The target was a bacterial NifU C-terminal domain-containing protein, involved in NIF system FeS cluster assembly.

Target sequence: MKWFKKDEVDPAEAGPLFREVKDAITDVQAYARSHGGEIQLVGVSDEGDVKIKLNGACNGCPLSDITLRQGIETQLKQLVPGVRKVTQVL

Starting minibinder sequence: MSEEESREEEREIEEAVRFFARFNRKIARRYGRRKGMSDEEVDEFFRKSLRLFIESLLEALRER

All structures and binding effects described here were computed, and none was measured.

Step 1 made the change Phe20Leu in the starting design, the initial parent, and the variant was predicted to bind far worse. Phe20, in the binder's first helix, had rested against target Gly71, Thr74 and Gln75. With leucine there, the binder could not be placed reliably on the target. Glycine leaves a shallow hollow on a helix surface, which a flat ring probably covered better than a smaller, branched side chain could.

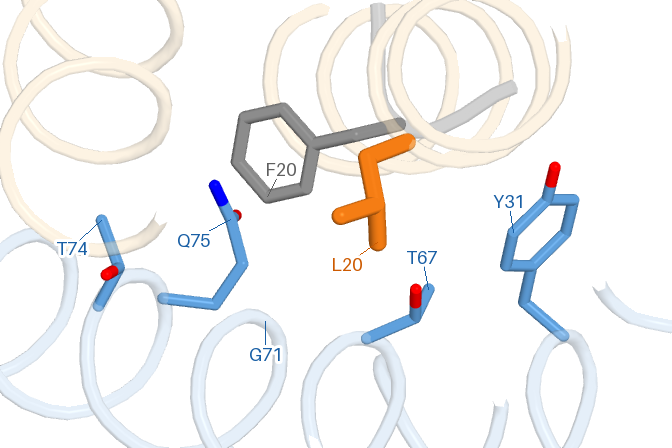
Phe20Leu near target Gly71, Thr74 and Gln75, with the old side chain in gray, the new one in orange and target residues in blue. Each close-up shows one of several predicted models, with close polar atoms joined by dashes; the discussion ignores those that don't recur across predictions.

Step 2 tried Asn24Phe, which was predicted to bind better and became the parent. One turn beyond Phe20, the asparagine had only grazed target Gln75, whereas the new ring lay across Gly71, Thr74 and Gln75. The binder's other contacts shifted: Phe20 left Thr74 and Gln75 for target Leu63, Phe19 reached target Cys58 and Leu63, and Glu12 lost Leu63. Fuller engagement of the surface around Gln75 may explain the gain.

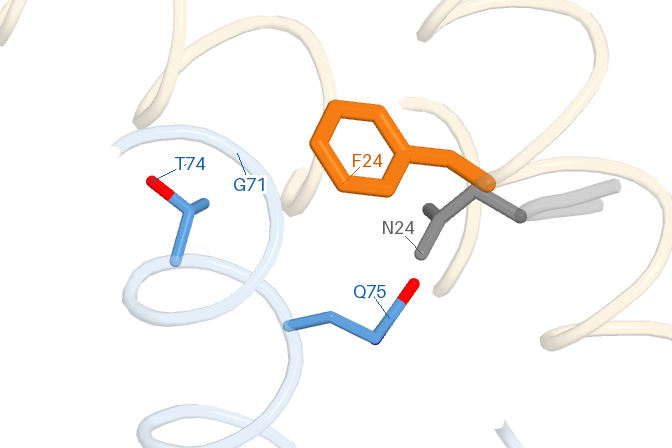
Asn24Phe beside target Gly71, Thr74 and Gln75.

With Arg34Phe in step 3, predicted binding was far worse. Arg34, late in the binder's first helix, had formed a salt bridge with target Asp27, and the variant had no dependable binding geometry. A phenyl ring offers a carboxylate neither charge nor hydrogen bonds, so the lost pairing was a likely cause. The parent was kept.

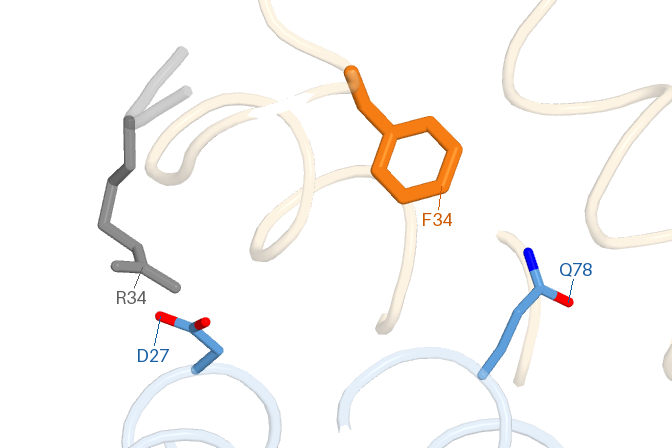
Arg34Phe overlaid on the parent's pose, with target Asp27 and Gln78.

Step 4 combined Phe24Asp/Ser49Thr, and the result was predicted to bind better. Asp24 replaced the ring's broad contact with a hydrogen bond to target Gln75. In the binder's second helix, Ser49 had hydrogen-bonded to target Gln75 and Gln78; Thr49 kept a bond to Gln78 and also nestled against it, as its extra methyl group might allow. Binder Phe19 and Phe20 withdrew from target Leu63, and Glu12 returned to it. Position 24 apparently could engage Gln75 by either polar or nonpolar means, although neither change could be credited alone. Both were carried forward.

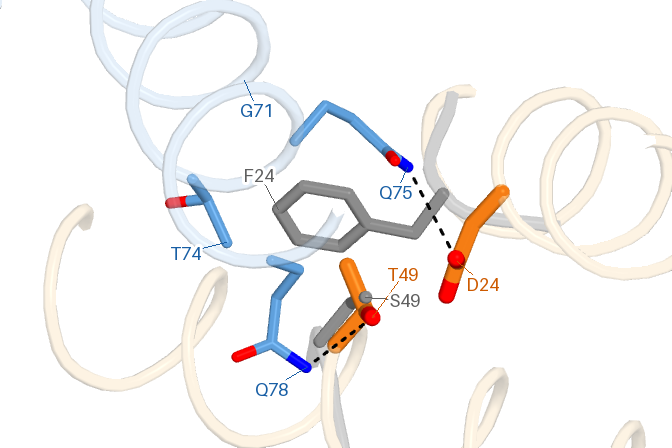
Phe24Asp/Ser49Thr with target Gly71, Thr74, Gln75 and Gln78.

Lys48Ala/Phe53Ile, in step 5, was predicted to bind far worse than this new parent. Both positions lay in the binder's second helix, where Lys48 had leaned on target Gln78 and Phe53 had spanned Thr67, Gln70, Gly71 and Thr74. No trustworthy complex emerged. Isoleucine probably could not cover the ring's broad footprint, but shortening the lysine may also have contributed.

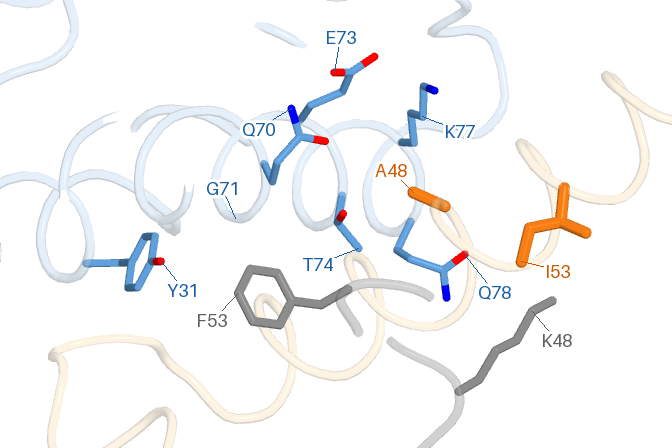
Lys48Ala/Phe53Ile overlaid on the parent's pose, near target Gln70, Gly71, Thr74 and Gln78.

Step 6 introduced Ala60Arg/Arg64Gly, and again the prediction was for far worse binding. Binder Ala60 had sat against target Gln70, while the terminal Arg64 had only brushed target Pro62, Leu63 and Ile66. The variant's placement was uncertain. Arginine may have been too large for the space that alanine occupied, and glycine may have frayed the end of the helix.

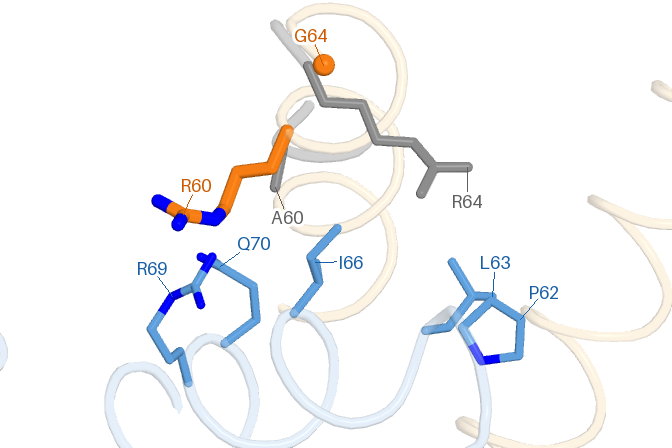
Ala60Arg/Arg64Gly overlaid on the parent's pose, near target Pro62, Leu63, Ile66 and Gln70.

In step 7, Phe20Leu/Leu57Glu was predicted to bind far worse. In this parent, binder Phe20 touched target Tyr31, Gly71 and Gln75, and Leu57 in the second helix touched target Thr67. The variant found no convincing fit. Since Phe20Leu had been damaging alone in the starting design, it may have sufficed here, leaving the cost of a charge at position 57 unknown.

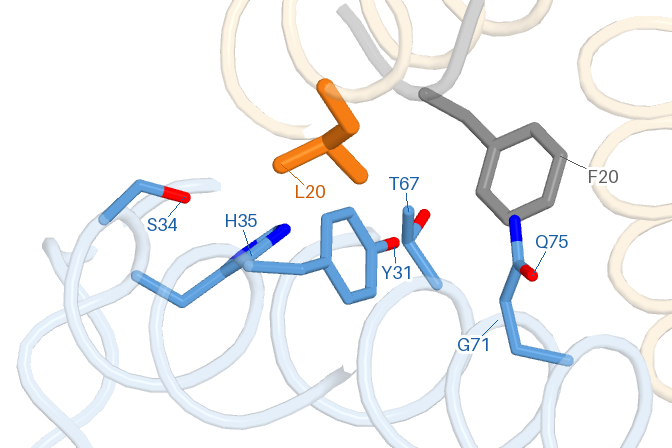
The Phe20Leu change overlaid on the parent's pose, with target Tyr31, Gly71 and Gln75.

Step 8, Phe53His/Ser56Ile, also gave a design predicted to bind far worse, with no well-defined complex. Histidine put a smaller, more polar ring where binder Phe53 had covered the target helix around Gly71. Isoleucine removed the hydroxyl through which binder Ser56 had hydrogen-bonded to target Gln70 and Thr74. Either loss could have been responsible.

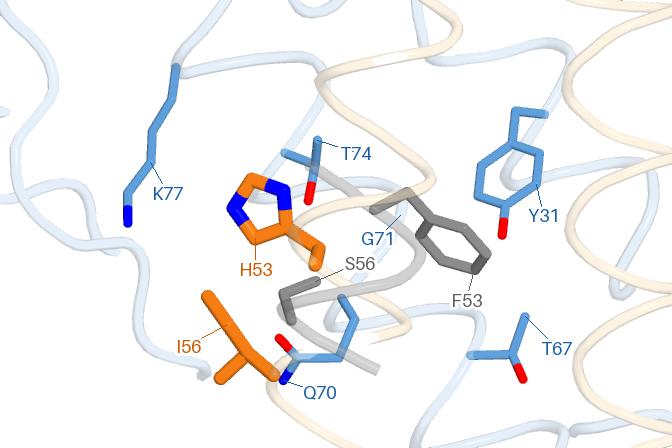
Phe53His/Ser56Ile overlaid on the parent's pose, with target Thr67, Gln70, Gly71 and Thr74.

The single change Phe45Asp in step 9 was predicted to make binding far worse. Phe45, early in the binder's second helix, had lain against target Gln78 and Leu79, and the variant could not be docked with confidence. A short, charged side chain was presumably a poor substitute beside a leucine, since it offered little nonpolar surface and would be costly to shield from water.

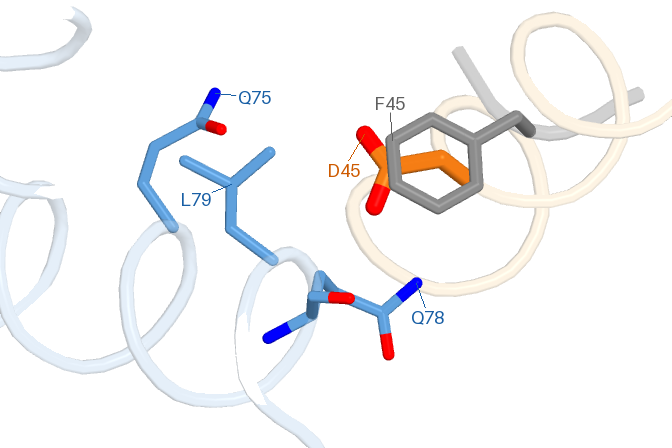
Phe45Asp overlaid on the parent's pose, near target Gln75, Gln78 and Leu79.

Step 10 paired Tyr31Leu/Leu52Ser, for which far worse binding was predicted. The binder's Tyr31, in its first helix, had contacted target Leu79, and its Leu52, in the second, had contacted target Gln78. The variant's position on the target was unresolved. Both changes reduced side-chain bulk, perhaps uncovering this end of the target helix, but their effects could not be separated.

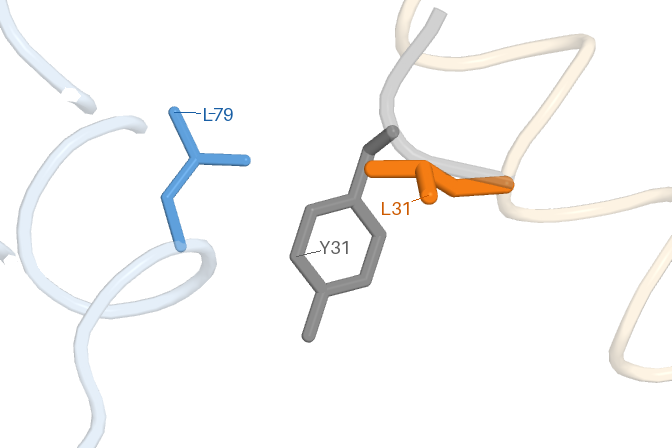
The Tyr31Leu change overlaid on the parent's pose, beside target Leu79.

Phe53His/Ala60Glu followed in step 11 and was predicted to bind far worse, again without a reliable arrangement. Histidine once more replaced the binder ring that covered target Thr67, Gln70, Gly71 and Thr74, while glutamate brought length and charge to alanine's place beside Gln70. The recurrence cast suspicion on His53, though it was never tested alone.

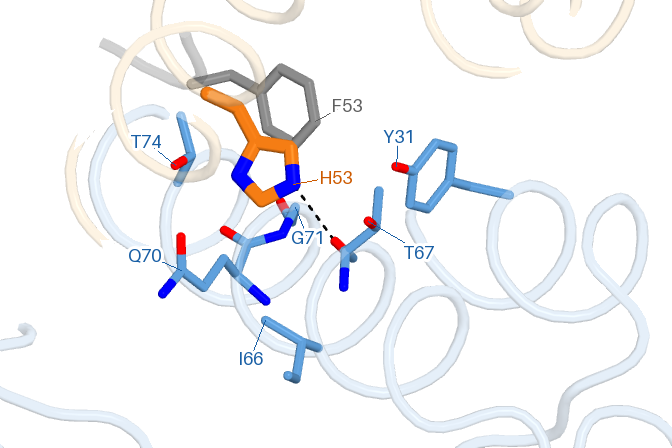
The Phe53His change among target Thr67, Gln70, Gly71 and Thr74.

Step 12 made Ile27His/Tyr31Trp in the binder's first helix, and the variant was predicted to bind far worse. Ile27 had fitted against target Gln75 and Leu79, with binder Tyr31 also meeting Leu79. No credible binding mode remained. A polar ring in place of isoleucine, a bulkier ring one turn away, or both may have spoiled the fit around the leucine.

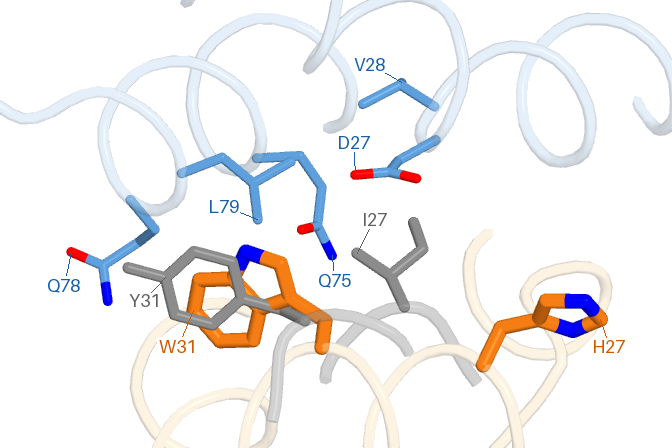
Ile27His/Tyr31Trp overlaid on the parent's pose, near target Gln75 and Leu79.

In step 13, Glu9Met/Tyr31His was predicted to bind about as well as the parent, which was retained. Position 9, early in the binder's first helix, made no lasting contact with the target as either residue. His31 touched target Leu79 just as the tyrosine had, suggesting that a smaller ring could serve and that the tyrosine hydroxyl was dispensable.

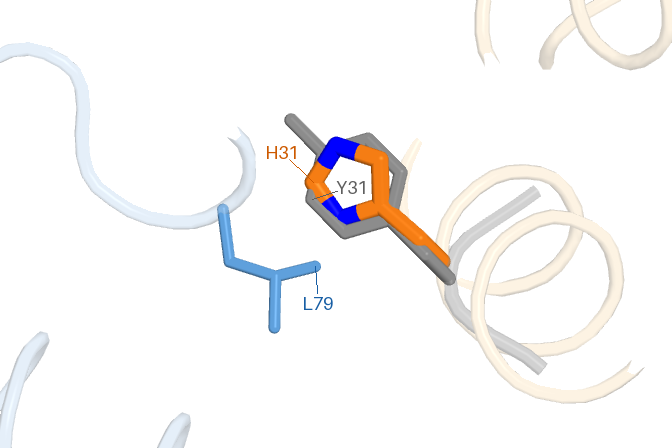
The Tyr31His change beside target Leu79.

Far worse binding was predicted for Ile27Ser/Ser56Leu in step 14, and the complex could not be modelled reliably. Serine gave up the nonpolar bulk that binder Ile27 had set against target Gln75 and Leu79. Leucine could not make the hydrogen bonds from binder Ser56 to target Gln70 and Thr74. Each position had now featured in different unfavorable pairs, which implicated both without isolating either.

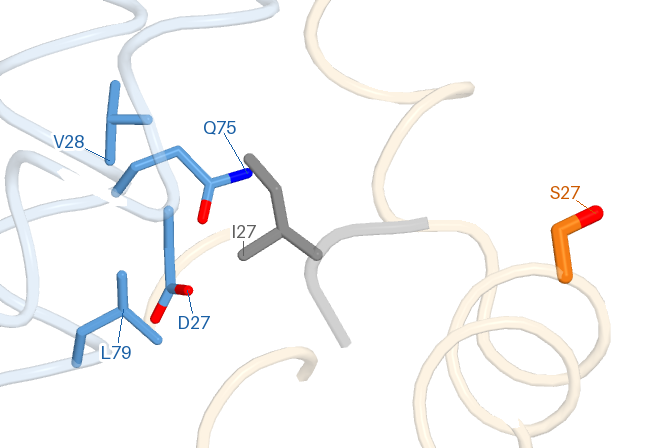
The Ile27Ser change overlaid on the parent's pose, near target Gln75 and Leu79.

Step 15 tested Arg30Ile/Arg64Val, which was predicted to bind far worse. Arg30, in the binder's first helix, had formed a salt bridge with target Asp27, and Arg64 had lightly touched the target around Leu63. Neither replacement maintained contact with the target, and binder Lys48 lost its contact with Gln78. The missing salt bridge was the likelier cause, in keeping with Arg34Phe.

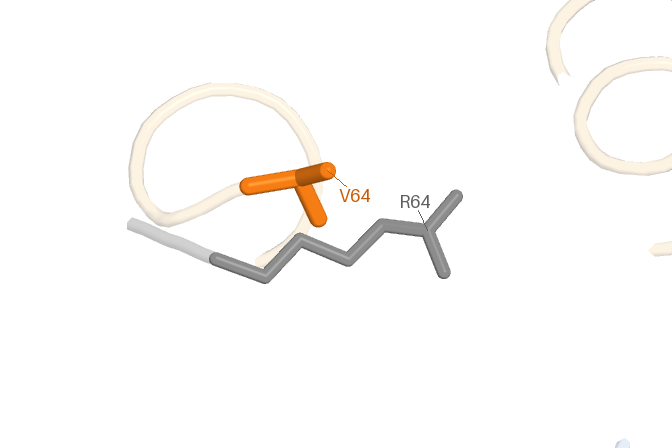
The Arg64Val change, with the parent overlaid on the new pose and no target residue close enough to be drawn.

Step 16 brought Phe19Asp/Phe53Tyr, and this design was predicted to bind better. Phe19, in the binder's first helix, had rested on target Tyr31, Ser34 and His35; Asp19 instead hydrogen-bonded to His35. Tyr53 preserved the ring's contact with target Gln70, Gly71 and Thr74 and added a hydrogen bond to the backbone of Thr67. Binder Leu57 also reached target Ile66, while Lys48 left Gln78. Unlike isoleucine or histidine, tyrosine retained the whole six-membered ring, which may have let it add a polar bond without sacrificing coverage. The gain belonged to the pair, and the variant became the parent.

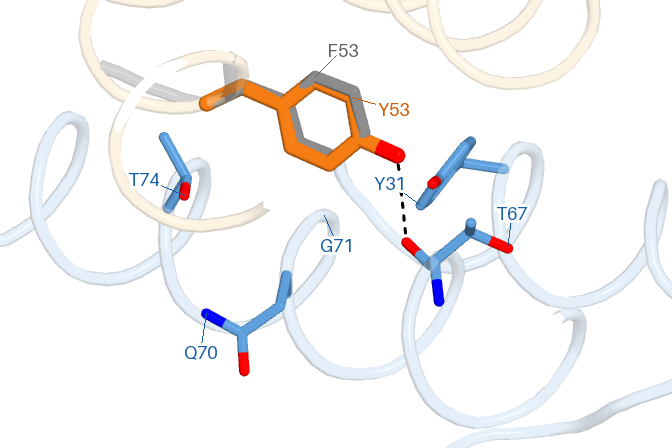
The Phe53Tyr change with target Thr67, Gln70, Gly71 and Thr74.

Phe45Ser/Leu52Trp, in step 17, was predicted to bind worse. Binder Phe45 and Leu52 had both lain against target Gln78. Ser45 made only glancing contact with it, and Trp52 settled on target Thr74 and Lys77 instead. Those new contacts apparently did not make up for exposing Gln78, consistent with the earlier cost of removing the ring at position 45.

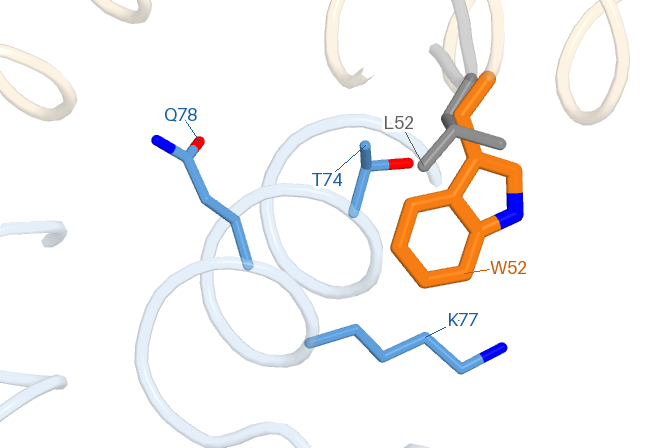
The Leu52Trp change near target Thr74, Lys77 and Gln78.

The design from step 16 was therefore the best overall. It differed from the start by Phe19Asp/Asn24Asp/Ser49Thr/Phe53Tyr, had a confidently modelled interface and was predicted to bind far better. The hydrogen bond from Asp24 to target Gln75 was not among its final contacts, leaving that residue's role uncertain.

Final sequence: MSEEESREEEREIEEAVRDFARFDRKIARRYGRRKGMSDEEVDEFFRKTLRLYIESLLEALRER

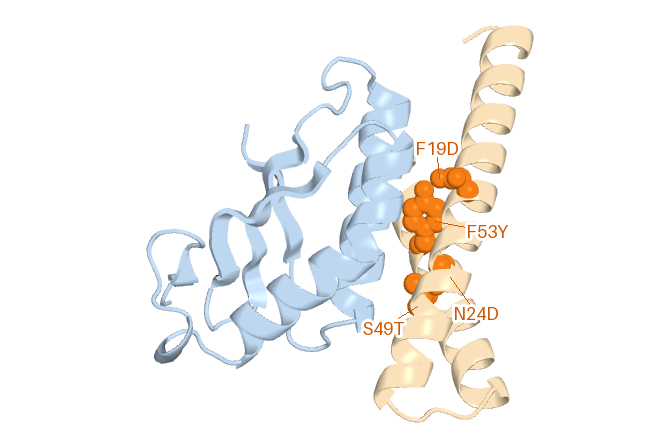
The final complex, with the target in pale blue, the binder in pale orange and side chains that differ from the start as orange spheres.

The predictions favored a binder with broad aromatic rings over the target helix around Gly71: phenylalanine at position 20 and tyrosine or phenylalanine at 53. At the end of that helix, they favored Phe45 against target Gln78 and, on evidence from paired changes, nonpolar Ile27 and Leu52 with a tyrosine or histidine ring at 31 to cover Gln78 and Leu79. The preferred polar contacts joined binder Arg30 and Arg34 to target Asp27, Asp19 to His35, Thr49 to Gln78, and Ser56 to Gln70 and Thr74.

The clearest things to avoid, each predicted to be costly alone, were leucine at binder position 20, phenylalanine in place of Arg34 and aspartate at 45. Paired changes also argued, less firmly, against smaller side chains at 53, polar ones at 27, bulky nonpolar ones at 56 and long charged ones at 60.